Design review of a minibinder against a winged HTH domain protein

The target is the S-adenosylmethionine-dependent methyltransferase Rv2258c-like winged HTH domain-containing protein from Strongyloidea.

Target sequence: MAEKSDFQKRLMQIGVDGILSASISLGNKLQLFQALAKVGNEEKPATPAQVAEESGCKERYVKEWLSVMAAGDLITVTEDEKFYIKKEHIADLTGGMNILFHSFLPVFMRVYDQLSQVFKKEGPLGLSYSDYSDFFNTLAAFNEAVHKKHLIPDLVPALGPNMKATFPSDREEKC

Starting binder: MLEELRRLLEDGNVTFSDLLRIIYEVQNSDDEDEDEKQEVRRILTQIKYLRMVFGLDDDDNFYRIFAQ

Here is the predicted structure of the unmutated complex.
């Protein structure tokens, strides 16, 4: 059996990490980490049925999501097929900045085809504001979660001149 | 444990519980080659993701491509 090179392992790992990021984002959207943390712990691990009931989701999908998270070593599985979040990981998985960042992945992928067109010589320059609507909503939720930490004060400036020019101040007034 | 996983995938008789048991073994093994454990994690993550996304069950066996 031929061994894979380090570079081949890196490419495979990047793909697997993308799958994990997508699954994390789904957990953020459906609050599955919070449900797991509420119904289970190391002393009394949760069944998939308990997590499904707490989250209002179908057990069949919740149990597979739990399995993906366990396969990625983000949560712990027991020998009797129950799950829990290690105590030291609860804060990071249930609302920390690093877990919430994964909520941008589906937003970026929703505009993937449009983005590919702006790369071409004959394509438009940049994306339109309507292409960014989900991005701005996700950014607002992310900034609200991190506001008191002052960790991303310059994220909007890093998006570039066109994004700065189209970032409406009236959004802040409605908040 | 990598060889065990590949054998299960080649046989086509892999169940949800079989896959979960291997995940448990990886999480509780502290004496194995980390490169091997990471390869097992990569394979299991892909399989579990496919099951989740496409609604696959224990009768589906197209996972043989991961046995290589």
């Amino acid at each position: 059996m031929a061994e894979k090179s380090d570079f081949q392992k890196r490419l495979m790992q990047i793909g697997v990490d993308g799958i994990l990021s997508a699954s994390i984002s789904l957990g953020n959207k459906l609050q599955l980490f919070q449900a797991l943390a509420k119904v289970g712990n190391e002393e009394k691990p949760a069944t998939p049925a308990q997590v499904a009931e707490e989250s209002g989701c179908k057990e069949r999908y919740v149990k597979e999501w739990l399995s993906v998270m366990a396969a990625g070593d983000l949560i712990t599985v027991t020998e009797d097929e129950k799950f829990y979040i290690k105590k030291e990981h609860i804060a990071d998985l249930t609302g920390g900045m690093n877990i919430l960042f994964h909520s941008f992945l589906p937003v970026f992928m929703r505009v993937y085809d449009q983005l590919s067109q702006v790369f071409k010589k004959e394509g438009p320059l940049g994306l339109s504001y309507s292409d960014y609507s989900d991005f701005f909503n996700t950014l607002a939720a992310f900034n609200e979660a991190v506001h008191k930490k002052h960790l991303i004060p310059d994220l909007v400036p890093a998006l570039g001149p066109n994004m700065k020019a189209t970032f409406p101040s009236d959004r802040e007034e409605k908040c | 444990m990598l060889e065990e996983l590949r054998r299960l995938l080649e046989d086509g008789n892999v169940t949800f519980s079989d896959l979960l048991r291997i995940i448990y073994e990886v999480q509780n093994s502290d004496d194995e080659d980390e490169d091997e454990k990471q390869e097992v994690r990569r394979i299991l993550t892909q399989i579990k993701y496919l099951r989740m996304v496409f609604g696959l069950d224990d009768d589906d066996n197209f996972y043989r491509i991961f046995a290589q």

All structures and binding effects here are computed rather than measured, and may be mistaken.

The first step makes Arg42Tyr and Tyr49Gln in helix 3 of the starting binder, the reference until something betters it. Arg42 touches target Met12, Gln13 and Val16, hydrogen-bonding to Gln13, and Tyr49 touches target Ile19. The predicted effect on binding is strongly unfavorable. Gln49 gains a hydrogen bond to target Ser23, but Tyr42 loses Gln13 and binder Thr45 leaves target Val16 and Leu20, losses that probably outweigh the gain.

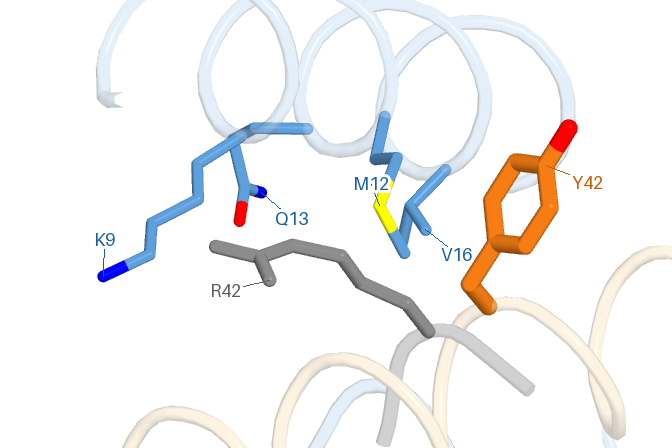
Arg42Tyr, with the old side chain gray, the new one orange, and target Met12, Gln13 and Val16 blue. These views use one predicted model apiece and draw its polar contacts as dashes; the text goes by what most predictions agree on, which may be fewer bonds.

The next step pairs Tyr24Asn in helix 2 with Asp35Lys in helix 3. Tyr24 lies against target Val77, Thr78 and Glu79, while Asp35 grazes target Lys9. Our model estimates that the pair diminishes binding. Asn24 hydrogen-bonds to the Val77 backbone but packs only against Glu79, and Lys35 finds no lasting partner. The ring's broad coverage is probably missed.

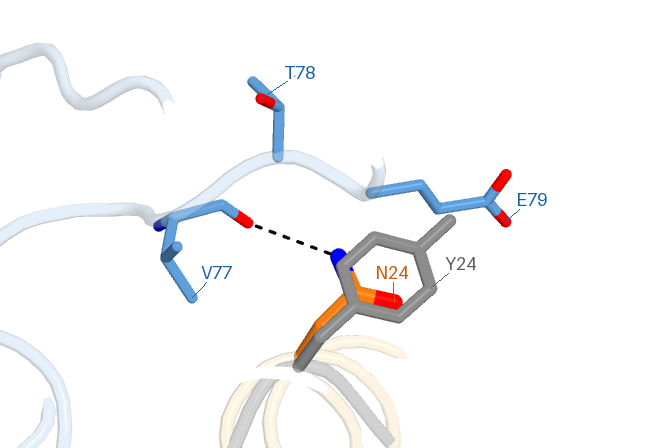
Tyr24Asn beside target Val77, Thr78 and Glu79.

Phe16Met changes a helix 2 residue resting on target Lys63 and Glu64, and Gln46Asp a helix 3 residue on target Val16. Binding is predicted to weaken relative to the reference. Met16 keeps both partners, but Asp46 only brushes the target, and binder Glu39 loses its salt bridge to target Lys4. A short, charged side chain may suit Val16 poorly.

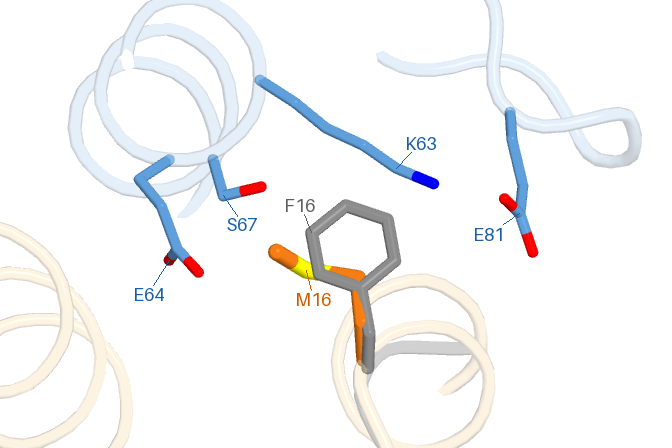
Phe16Met beside target Lys63 and Glu64.

Thr45Asp and Tyr49Phe alter helix 3, where Thr45 touches target Val16 and Leu20 and Tyr49 touches target Ile19. By the model's reckoning, this variant is a much weaker binder than the reference. Phe49 keeps Ile19, while Asp45 hydrogen-bonds to target Gln13 and loses Leu20. Placing a carboxylate against this nonpolar patch is a likely cost.

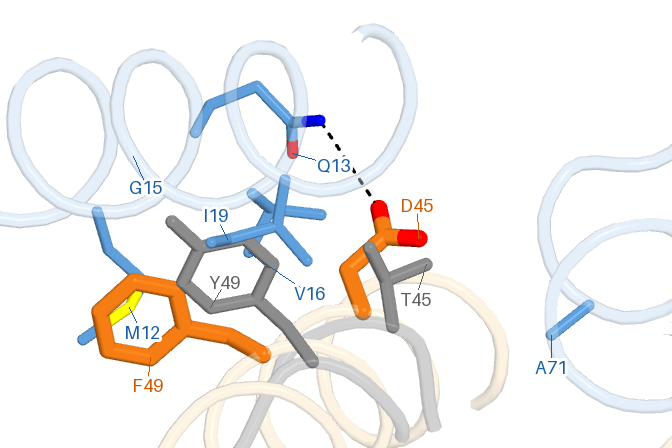
Thr45Asp and Tyr49Phe near target Gln13, Val16 and Ile19, with the old binder overlaid on the new pose.

Another helix 3 step combines Lys48Ala with Tyr49Phe. Lys48 forms a salt bridge with target Glu64 and touches target Ser67 and Val68; Tyr49 meets target Ile19. With both replacements, the binder is expected to bind better, and this becomes the reference. Ala48 gives up the bridge, but both positions keep their packing, and binder Phe16 and Leu20 now reach Ser67. A small residue may let the helices settle closer, though neither replacement is tested alone.

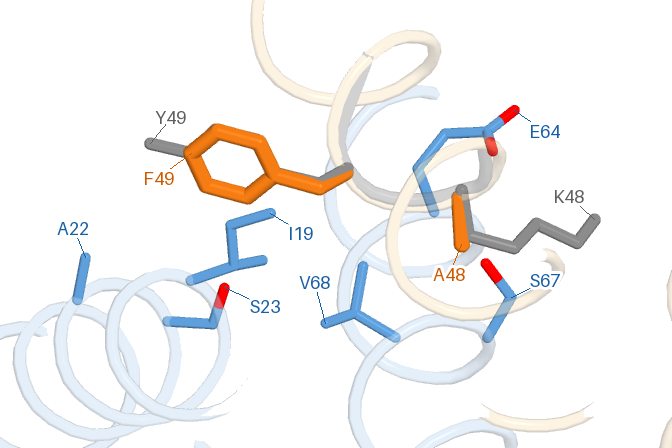
Lys48Ala and Tyr49Phe among target Ile19, Glu64, Ser67 and Val68.

Gln27Asn in helix 2 comes with Ala48Val. Gln27 hydrogen-bonds to target Asp73 and to the backbone of target Ala70, Ile75 and Val77, while Ala48 touches target Ser67 and Val68. The computed effect on binding is strongly unfavorable. Asn27 keeps only the Ala70 bond, presumably because it is one methylene shorter. Val48 retains its partners, though its branching may crowd them.

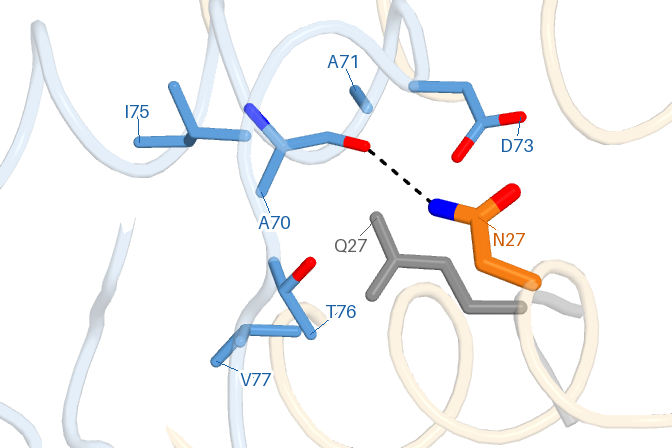
Gln27Asn beside target Ala70, Asp73, Ile75 and Val77.

The following step makes Phe16Tyr and Val53Ala. Phe16 touches target Lys63, Glu64 and Ser67, whereas Val53 in helix 3 has no stable target contact. Our model estimates that the pair boosts binding, so both enter the reference. Tyr16 stays against Lys63 and Glu64 and adds a hydrogen bond to the Lys63 backbone. Binder Leu20 gains target Val77, and binder Met52 gains target Val68. The new bond is a plausible cause, although Ala53, still out of contact, could help indirectly.

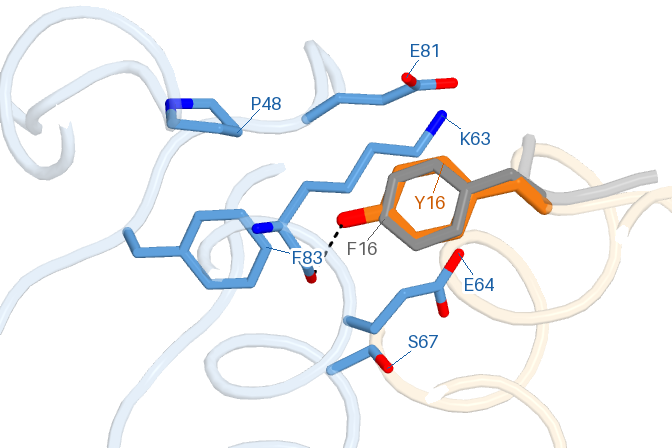
Phe16Tyr beside target Lys63, Glu64 and Ser67.

Thr45Val and Met52Leu both fall in helix 3. Thr45 touches target Val16 and Leu20, and Met52 touches target Leu26, Glu64, Trp65 and Val68. Predicted binding is about unchanged, so the reference stands. Val45 adds target Ile19 and Ala71, Leu52 loses Leu26, and binder Arg41 forms a salt bridge with target Asp73. These changes may cancel, or each may matter little.

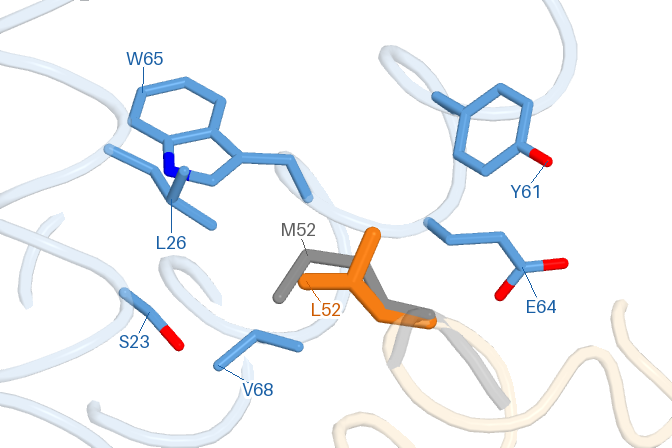
Met52Leu among target Leu26, Glu64, Trp65 and Val68.

Leu20Tyr in helix 2 is paired with Leu56Glu in the loop after helix 3. Binder Leu20 sits among target Ser67, Val77, Glu81 and Phe83, and the Leu56 backbone hydrogen-bonds to target Arg60. By the model's reckoning, the variant binds far more weakly than the reference. Tyr20 keeps only Glu81 and Phe83, Glu56 loses the Arg60 bond, and binder Tyr16 shifts its hydrogen bond to target Glu64. The ring may fit leucine's site poorly, though the loop change could also contribute.

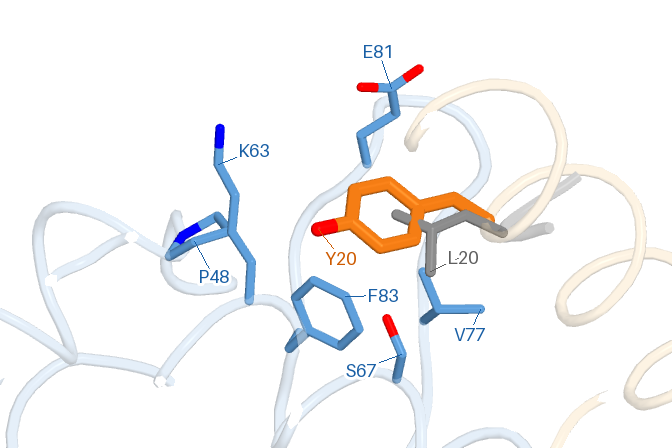
Leu20Tyr among target Ser67, Val77, Glu81 and Phe83.

Arg42Ile and Phe49Glu replace the residues covering target Met12, Gln13 and Val16 and target Ile19, respectively. If both are made, the binder is expected to bind worse. Ile42 preserves the packing without the Gln13 hydrogen bond. Glu49 keeps Ile19, reaches target Val68 and bonds to the backbone of target Leu20, but burying its charge may cost more than this returns.

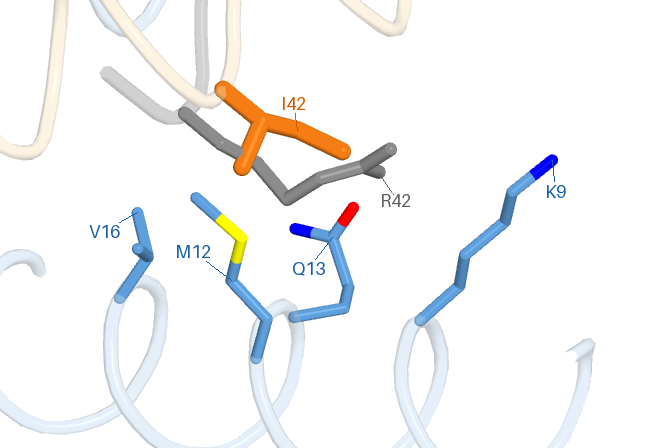
Arg42Ile beside target Met12, Gln13 and Val16.

Gln46Lys is next combined with Met52Leu. Gln46 rests on target Val16, and Met52 on target Leu26, Glu64, Trp65 and Val68. The predicted effect on binding is roughly nil, and neither is kept. Lys46 still touches Val16, probably through its aliphatic stem. Leu52 again loses Leu26, and the bridge from binder Arg41 to target Asp73 reappears.

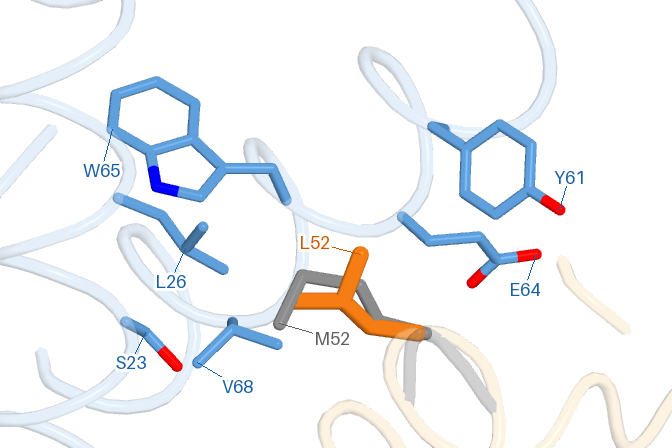
Met52Leu near target Leu26, Tyr61, Trp65 and Val68.

Arg41Asn and Ala48Asn put two amides into helix 3. Arg41 only skims target Ala71 and Asp73, while Ala48 meets target Ser67 and Val68. Our model estimates that these replacements reduce binding. Asn48 keeps its neighbors and Asn41 remains marginal, but binder Leu20, Gln27 and Met52 each lose a contact. Extra bulk at position 48 may hold the surfaces apart.

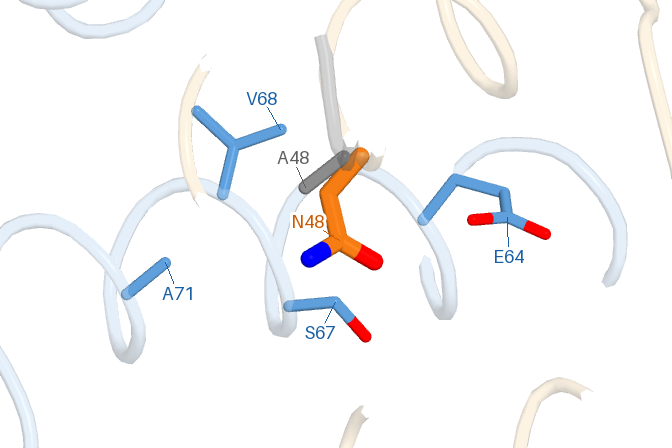
Ala48Asn beside target Ser67 and Val68.

Ala48Arg and Met52Phe change neighbors that together cover target Leu26, Glu64, Trp65, Ser67 and Val68. The prediction is for greatly weakened binding relative to the reference. Arg48 makes a salt bridge with Glu64 and a hydrogen bond to Ser67, while Phe52 trades Trp65 and Val68 for target Tyr61. Binder Tyr16 and Leu20 also lose some packing, suggesting crowding that the polar gains cannot offset.

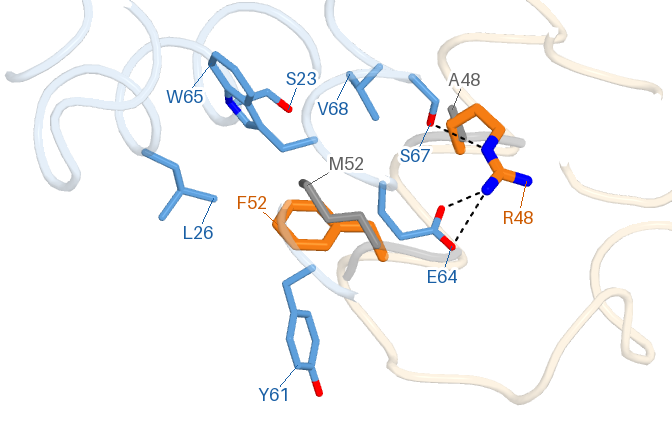
Ala48Arg and Met52Phe among target Tyr61, Glu64, Trp65, Ser67 and Val68.

Leu20Ala and Gln27Gly shorten two helix 2 residues. The leucine touches target Ser67, Val77, Glu81 and Phe83, and the glutamine bonds to target Ala70, Asp73, Ile75 and Val77. By the model's reckoning, this is a weaker binder than the reference. Ala20 reaches only Glu81 and Gly27 holds nothing, so lost packing and lost hydrogen bonds probably both count.

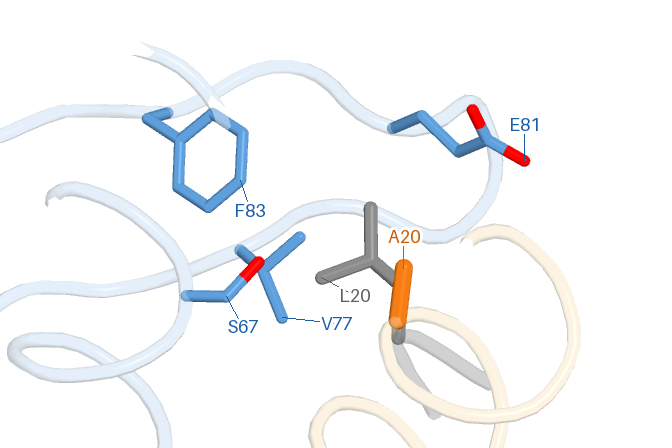
Leu20Ala among target Ser67, Val77, Glu81 and Phe83.

Arg6Ser in helix 1 accompanies Ile23Met in helix 2. Arg6 has no persistent target contact in the reference, while Ile23 touches target Ala70, Ala71 and Val77. With these replacements, the binder is expected to bind about equally well, and the reference stays. Met23 exchanges Val77 for target Ser67, apparently an even trade.

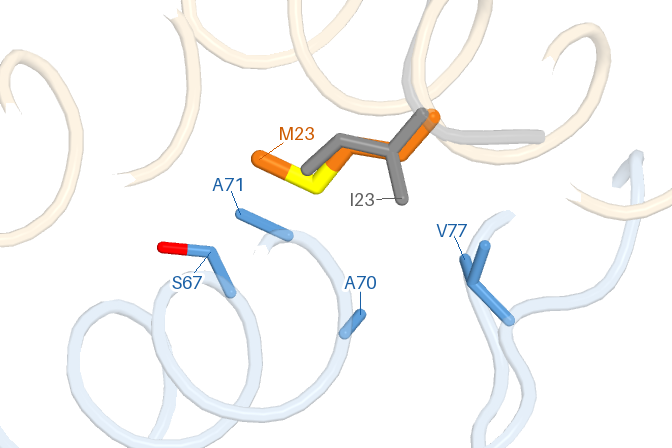
Ile23Met beside target Ser67, Ala70, Ala71 and Val77.

Tyr16Lys is tried with Thr45Trp. Tyr16 lies against target Lys63 and Glu64 and bonds to the Lys63 backbone; Thr45 touches target Val16 and Leu20. The predicted effect on binding is strongly unfavorable. The model cannot place this binder reliably, so contacts offer no explanation. Tryptophan's bulk and a new positive charge near Lys63 are both possible causes.

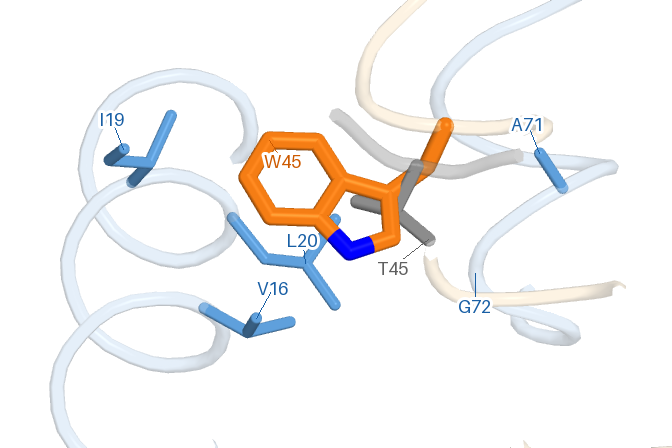
Thr45Trp near target Val16, Ile19, Leu20 and Ala71.

The best design carries Phe16Tyr, Lys48Ala, Tyr49Phe and Val53Ala. It is predicted to bind better than the start, with a confidently modelled interface.

Final binder: MLEELRRLLEDGNVTYSDLLRIIYEVQNSDDEDEDEKQEVRRILTQIAFLRMAFGLDDDDNFYRIFAQ

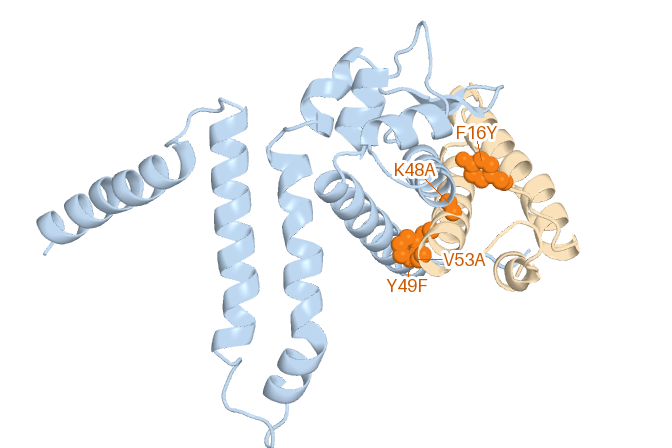
The final complex, with the target pale blue, the binder pale orange and the changed side chains as orange spheres.

The predictions favor an interface carried by binder helices 2 and 3, though paired replacements leave each positional preference an inference. On helix 2, they favor tyrosine at 16 to reach the backbone of target Lys63, leucine at 20 against target Val77 and Phe83, a broad ring at 24, and glutamine at 27, long enough to bond with the target backbone from Ala70 to Val77. Position 23 appears to accept isoleucine or methionine.

On helix 3, they favor arginine at 42 for target Gln13, a compact uncharged residue at 45, glutamine or lysine at 46, alanine at 48, phenylalanine at 49 against target Ile19, and methionine or leucine at 52 against target Trp65 and Val68. The following loop is best left bonded through its backbone to target Arg60. The predictions disfavor acidic residues facing target Val16, Ile19 and Leu20, shortening binder Gln27, and enlarging binder Ala48, even to gain a salt bridge.